Interviewer: The target is an Hpt domain-containing protein from Flavobacteriaceae: MVKNDCFSSEIVDLSFLNEHLSFDMEQYSQMISLFLDQSKEKMVELKENVENEDFPAIKATAHFLKSSFTIMGLKSNYLLVEMETESLNGKDIEKINDLFDRVEDNYSKSIDEYKKILAAI

The starting nanobody, numbered sequentially, is: QVQLVESGGGLVQAGGSLRLSCTASGRTDDIILTAWFRQAPGKERDRVSAILLPFEFTWYHDSVKGRFTISRDNAKNTVYLQMNSLKPEDTAVYYCAAVDNDDLDPFGDYRYWGQGTQVTVSS

Co-folded model of the target and the binder:
Amino acid sequence: MVKNDCFSSEIVDLSFLNEHLSFDMEQYSQMISLFLDQSKEKMVELKENVENEDFPAIKATAHFLKSSFTIMGLKSNYLLVEMETESLNGKDIEKINDLFDRVEDNYSKSIDEYKKILAAI
Amino acid sequence: QVQLVESGGGLVQAGGSLRLSCTASGRTDDIILTAWFRQAPGKERDRVSAILLPFEFTWYHDSVKGRFTISRDNAKNTVYLQMNSLKPEDTAVYYCAAVDNDDLDPFGDYRYWGQGTQVTVSS
């Protein structure tokens, strides 16, 4: 009971997993570790896609991260939605770069928070 | 709009196996969680297993660990529940359900449900 409240913060919110999957602490540890491994790879990929102005790849990678952030409760999810939309429509690379920088900043803070959660398990 | 259709239920002897299928149609790209629930007469609906689709991370209720396996075939938009070593206690209506990543409902419940498929395990 109390453990679910310990996993909420201004940056991350594990309530989605709590409400739908009733994880124990080992399962939370496994899920967080899997997220950290996969999201690191995808964030590097997204950065390269933005640098290359590869709009189809930006869309695909932002979509993957959008779903991952929703599940794990990263509150910058909306920035990925904007990146996905912009890669389809306006294709304003300056806006996409700004969105990516903001996602990267929030992601870095989220990683620190998840590492704290893992250490507390 | 997403529609879920279960199949594969039936009558089986204790110790036997069944494979349930949950096929999704419609706007399936935003589904992020698919789960199997079951409900026996007079009992609450219980979550049996789930799969988080971007990661393919699987979850099992303790009562089915080691006996049931959830998996996904992306090409068919289908989630399976392989049920082995079945017991009379597994008798229930099995439902598949899904959560999507809908911007209008960011904390979404299981919004989509199938009609259910009966599994009966005889002694």

Designer: All structures and binding outcomes here are predictions from computer-modelled interfaces, not measurements.

Interviewer: What does the binder edit F107N do, in CDR3?

Designer: F107 only grazes target S15, E19 and H20. The edit ranks higher and enters the parent sequence. N107 holds no steady contact, so the gain may come from replacing a poorly buried greasy ring with a water-friendly group.

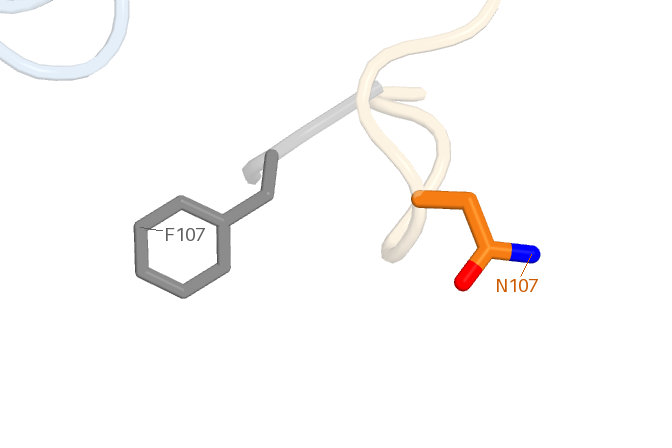
F107N, old side chain gray and new orange, with no target residue (blue in close-ups) near enough to draw. These views use one predicted model apiece and draw its polar contacts as dashes; the text follows the consensus of the predictions, so the two can differ.

Interviewer: And D109P, in the same loop?

Designer: D109 brushes target H20. This trial ranks lower. Proline keeps that faint contact, while binder W59 and N101 gain hydrogen bonds to target Q27 and S67, and N101 stops packing against target T70. Proline's rigid backbone may distort the loop.

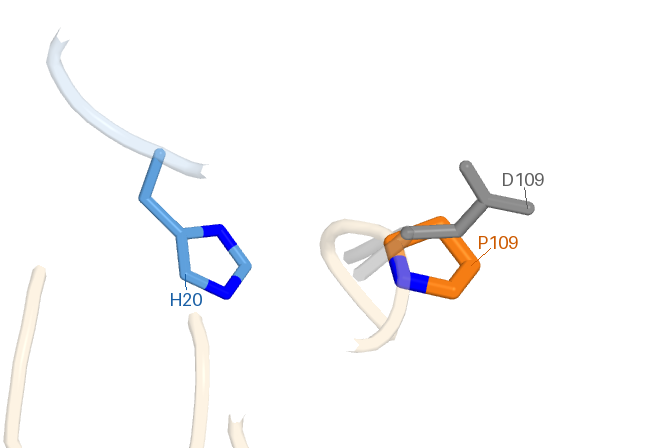
D109P beside target H20.

Interviewer: What about E56D, D102E and L104I together?

Designer: E56, in CDR2, has no lasting contact. In CDR3, D102 skims target K66, and L104 skims target F16 and T70. The combination ranks higher, so all three carry forward. D56 and E102 contact no more than before, and binder G108 loses its backbone hydrogen bond to target H20, but I104 now packs against target F16. That hydrophobic contact could help, though the credit cannot be divided.

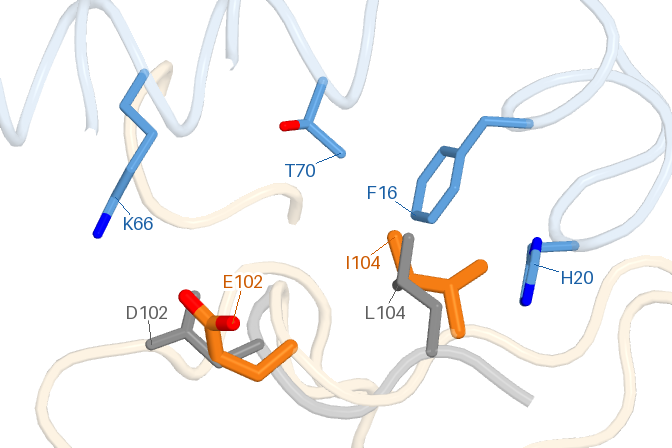
L104I and D102E with target F16, H20, K66 and T70.

Interviewer: How does D109P fare in this new parent sequence?

Designer: D109 still just brushes target H20. Again the edit ranks lower. Proline's own contact is equally faint. Despite gains elsewhere, binder D30 loses its salt bridge to target K66, and binder L33 and I104 leave target L21 and F16. Backbone strain could be spreading to other contacts.

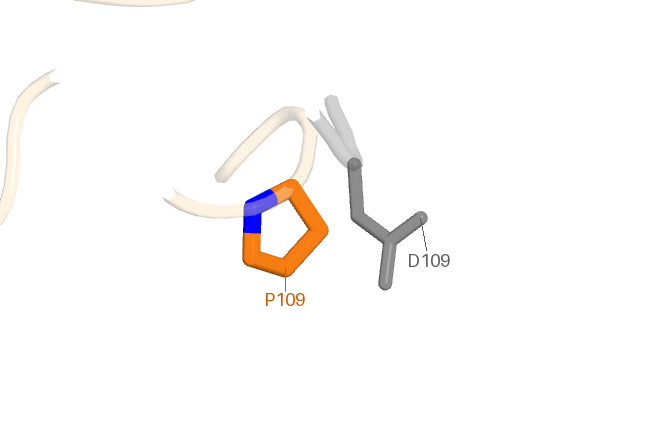
D109P, with no target residue near enough to draw.

Interviewer: Suppose D109P comes with F57Y and I104L.

Designer: F57, in CDR2, lies against target F23, Q30, M31 and L34; I104 rests on target F16, and D109 grazes target H20. The result ranks lower than the parent sequence. Y57 hydrogen-bonds to Q30, but L104 loses F16 and P109 adds nothing. The proline, already unfavorable alone, is a likely contributor.

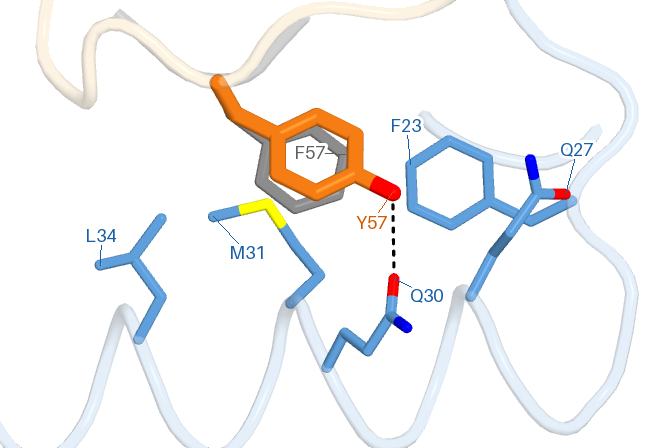
F57Y among target F23, Q27, Q30, M31 and L34.

Interviewer: What happens with I104G, G108L and R111K, all in CDR3?

Designer: I104 packs against target F16, G108 lightly touches target E19 and H20, and R111 has no steady partner. This set ranks lower. L108 takes over F16 and makes a backbone hydrogen bond to H20, while G104 only skims target N77 and V81, and K111 stays uninvolved. Binder L33 and R47 lose their packing on target L21, so moving the bulk may unsettle neighboring contacts.

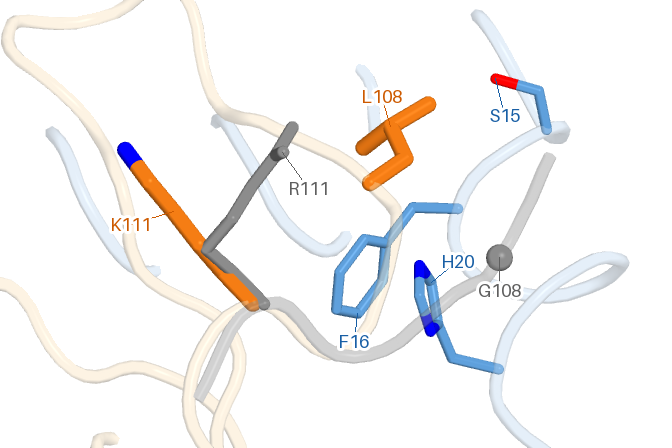
G108L and R111K with target S15, F16 and H20.

Interviewer: And F57Y alone?

Designer: F57 covers target F23, Q30, M31 and L34. The design ranks about level, and the parent sequence stays. Tyrosine keeps F23 and M31 and hydrogen-bonds to Q30, but gives up L34. The polar gain may simply offset the lost packing.

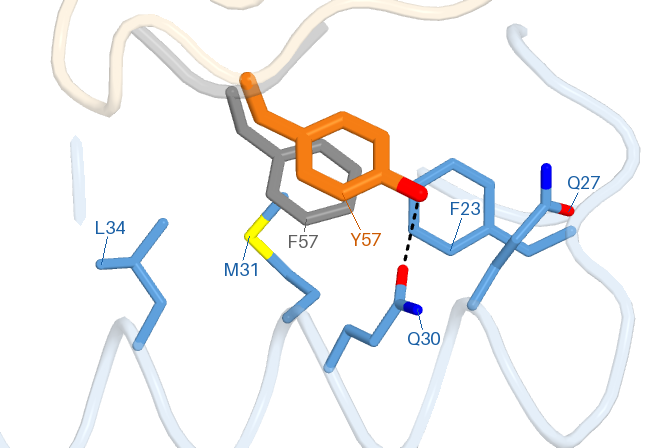
F57Y with target F23, Q27, Q30, M31 and L34.

Interviewer: What does G108L do by itself?

Designer: G108 makes only glancing contact with target E19 and H20. With leucine, the design ranks far lower. L108 reaches target F16 and its backbone hydrogen-bonds to H20, but binder I104 loses F16 and binder L33 loses target L21. The loop probably needs glycine's small size or backbone freedom.

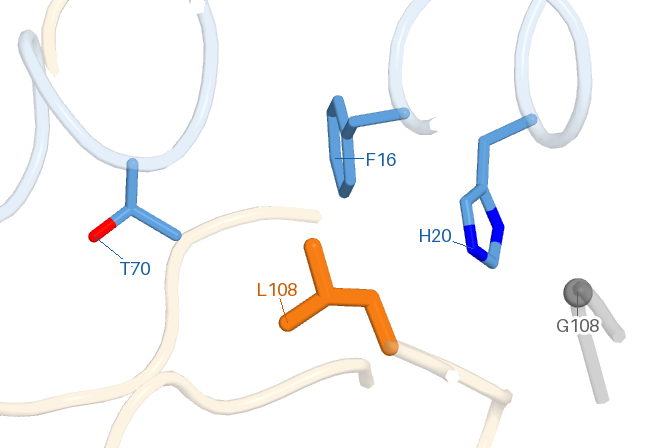
G108L near target F16, H20 and T70.

Interviewer: How about L52I, in CDR2?

Designer: L52 nestles against target L21 and I71. The swap ranks lower. Isoleucine touches the same pair, so the contacts don't explain it; branching nearer the backbone may fit less comfortably.

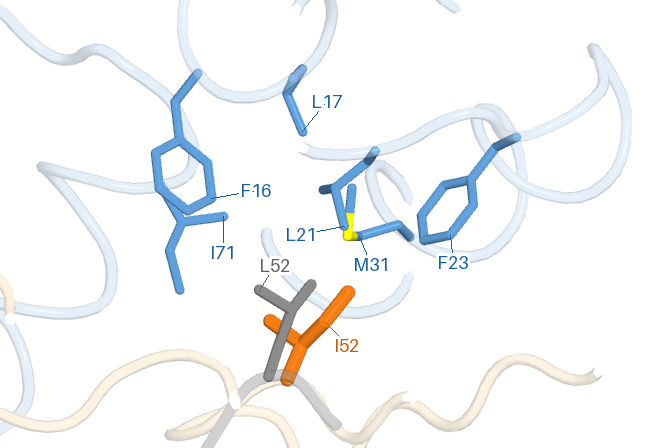
L52I amid target F16, L17, L21, F23, M31 and I71.

Interviewer: What comes of P54G, F57Y and Y110L?

Designer: P54, in CDR2, sits against target F64, S67 and I71, and F57 against target F23, Q30, M31 and L34. Y110, in CDR3, hydrogen-bonds to the backbone of target H20. Together they rank much lower. G54 scarcely reaches proline's partners, L110 packs against H20 without the bond, and Y57 keeps all but Q30. Since F57Y alone is neutral, suspicion falls on the other edits, which remove a rigid, space-filling ring and a polar anchor.

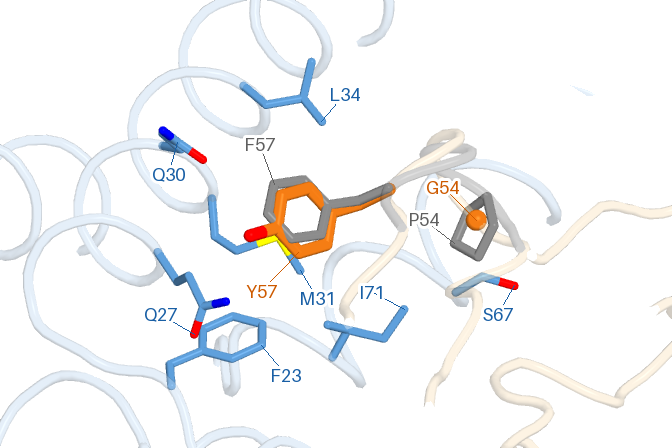
F57Y and P54G with target F23, Q30, M31, L34, S67 and I71.

Interviewer: And an aromatic residue in CDR3, G108Y?

Designer: G108 just skirts target E19 and H20. Tyrosine ranks far below it. Y108 packs against target F16 and makes the backbone hydrogen bond to H20, but binder V99 loses F16, and binder L33 and R47 lose their packing on target L21. As with leucine, added bulk seems to displace existing contacts.

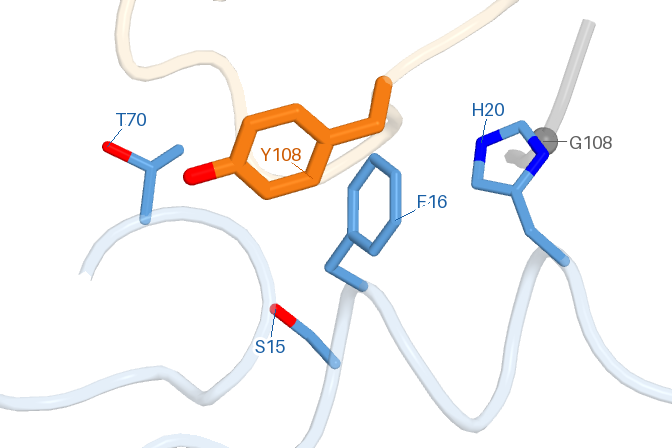
G108Y near target S15, F16, H20 and T70.

Interviewer: What if F57Y, N101D and G108L are combined?

Designer: F57 rests on target F23, Q30, M31 and L34, and G108 grazes target E19 and H20. N101, in CDR3, both packs against and hydrogen-bonds to target T70. This trial ranks much lower. Y57 hydrogen-bonds to Q30, and D101 trades its hydrogen bond for a salt bridge with target K66. L108 only brushes H20, and binder I104 loses target F16. G108L could account for the drop, leaving N101D's effect unknown.

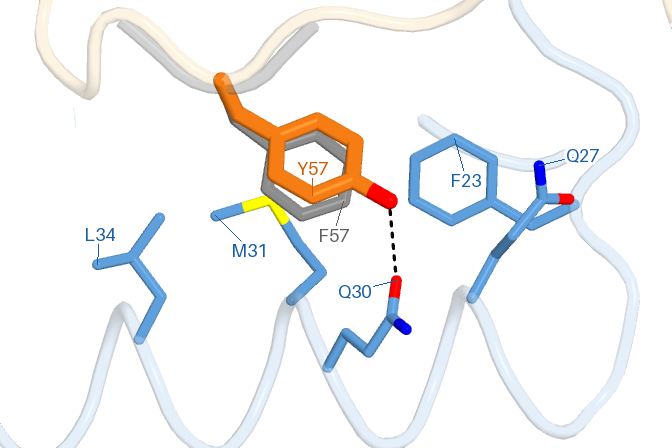
F57Y beside target F23, Q27, Q30, M31 and L34.

Interviewer: How do I32F and L33A in CDR1 fare with D109S?

Designer: I32 packs against target F16, S67 and I71, and L33 against target F16, H20 and L21; D109 skims H20. The design ranks far lower. F32 exchanges S67 for target T70, while A33 and S109 hold no steady contact. Binder R47 and L52 also stop packing on L21. Alanine probably leaves a hydrophobic gap, although no edit is isolated.

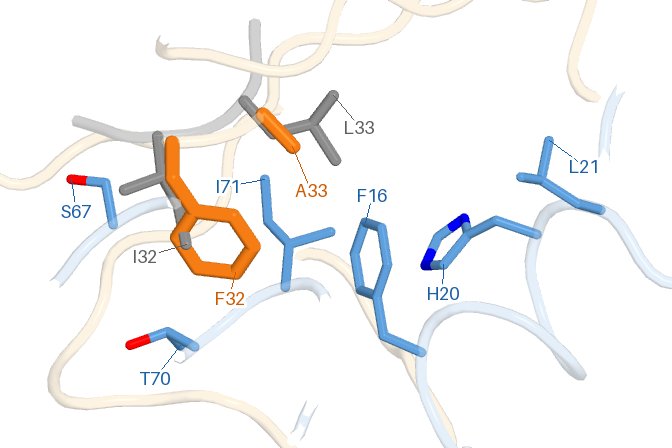
I32F and L33A with target F16, H20, L21, S67, T70 and I71.

Interviewer: What does a positive charge do, with N107K?

Designer: N107 lightly touches target E19. The ranking is essentially unchanged, so asparagine stays. Lysine also just grazes E19, forming no salt bridge, which suggests an exposed position that accepts different polar residues.

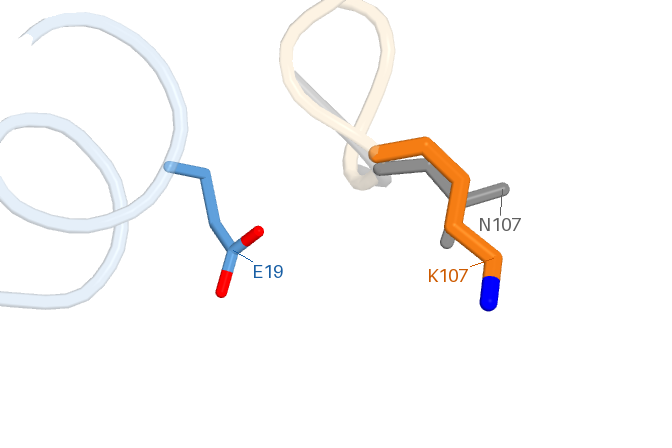
N107K beside target E19.

Interviewer: And D30N and T34I, in CDR1, with F57Y?

Designer: D30 forms a salt bridge with target K66, T34 has no steady contact, and F57 lies on target F23, Q30, M31 and L34. This combination ranks higher and becomes the parent sequence. N30 only skims target H63 and K66, but binder E102 takes up the salt bridge. Y57 hydrogen-bonds to Q30 while keeping its other partners, binder F55 gains target M72, and I34 stays off the target. F57Y alone is neutral, so the CDR1 edits probably contribute, perhaps by helping the loops settle.

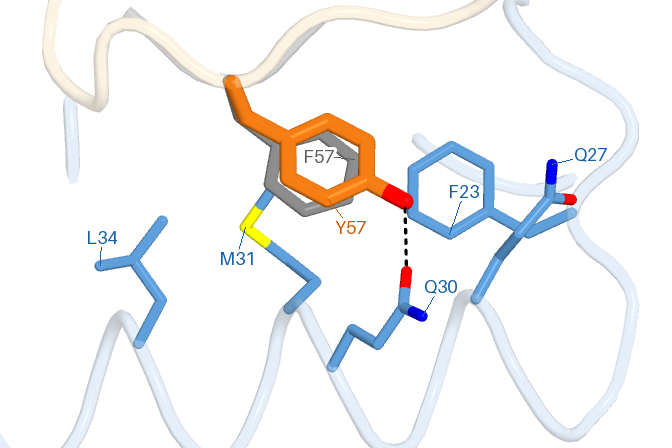
F57Y against target F23, Q27, Q30, M31 and L34.

Interviewer: Which design is best overall?

Designer: That one, with D30N, T34I, E56D, F57Y, D102E, L104I and F107N. It ranks far higher than the start, and its interface is predicted with confidence: QVQLVESGGGLVQAGGSLRLSCTASGRTDNIILIAWFRQAPGKERDRVSAILLPFDYTWYHDSVKGRFTISRDNAKNTVYLQMNSLKPEDTAVYYCAAVDNEDIDPNGDYRYWGQGTQVTVSS

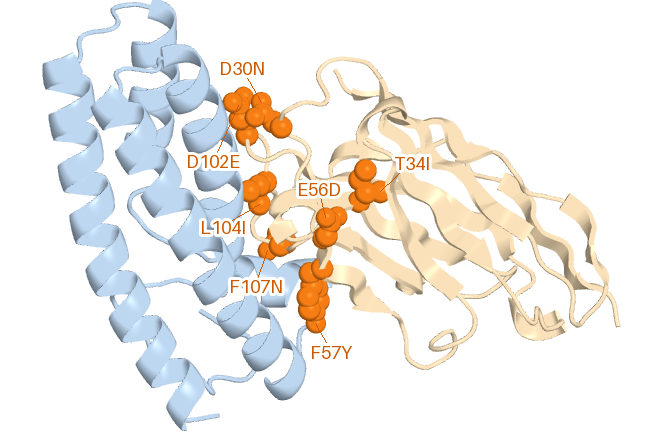
The final complex, target pale blue and binder pale orange, with changed side chains as orange spheres.

Interviewer: What does this target want from a binder?

Designer: The predictions favor hydrophobic cover for its helices. Aliphatic binder residues I32, L33, V99 and I104 surround target F16, and binder L52 bridges target L21, M31 and I71. Binder P54 fits against target F64, S67 and I71. The ring of binder F55 spans target M31, L34, F35 and M72, while either phenylalanine or tyrosine at binder position 57 covers target F23.

Polar anchors complete the modelled interface: binder R47 and Y110 bond to the backbone of target H20, binder N101 bonds to target T70, and an acidic side chain pairs with target K66.

In the binder, the predictions favor a polar residue at 107, glycine at 108 and leucine over isoleucine at 52. They disfavor proline at 109, bulk at 108 and, less certainly because those edits come in groups, shrinking L33 or P54 or losing the hydroxyl of Y110.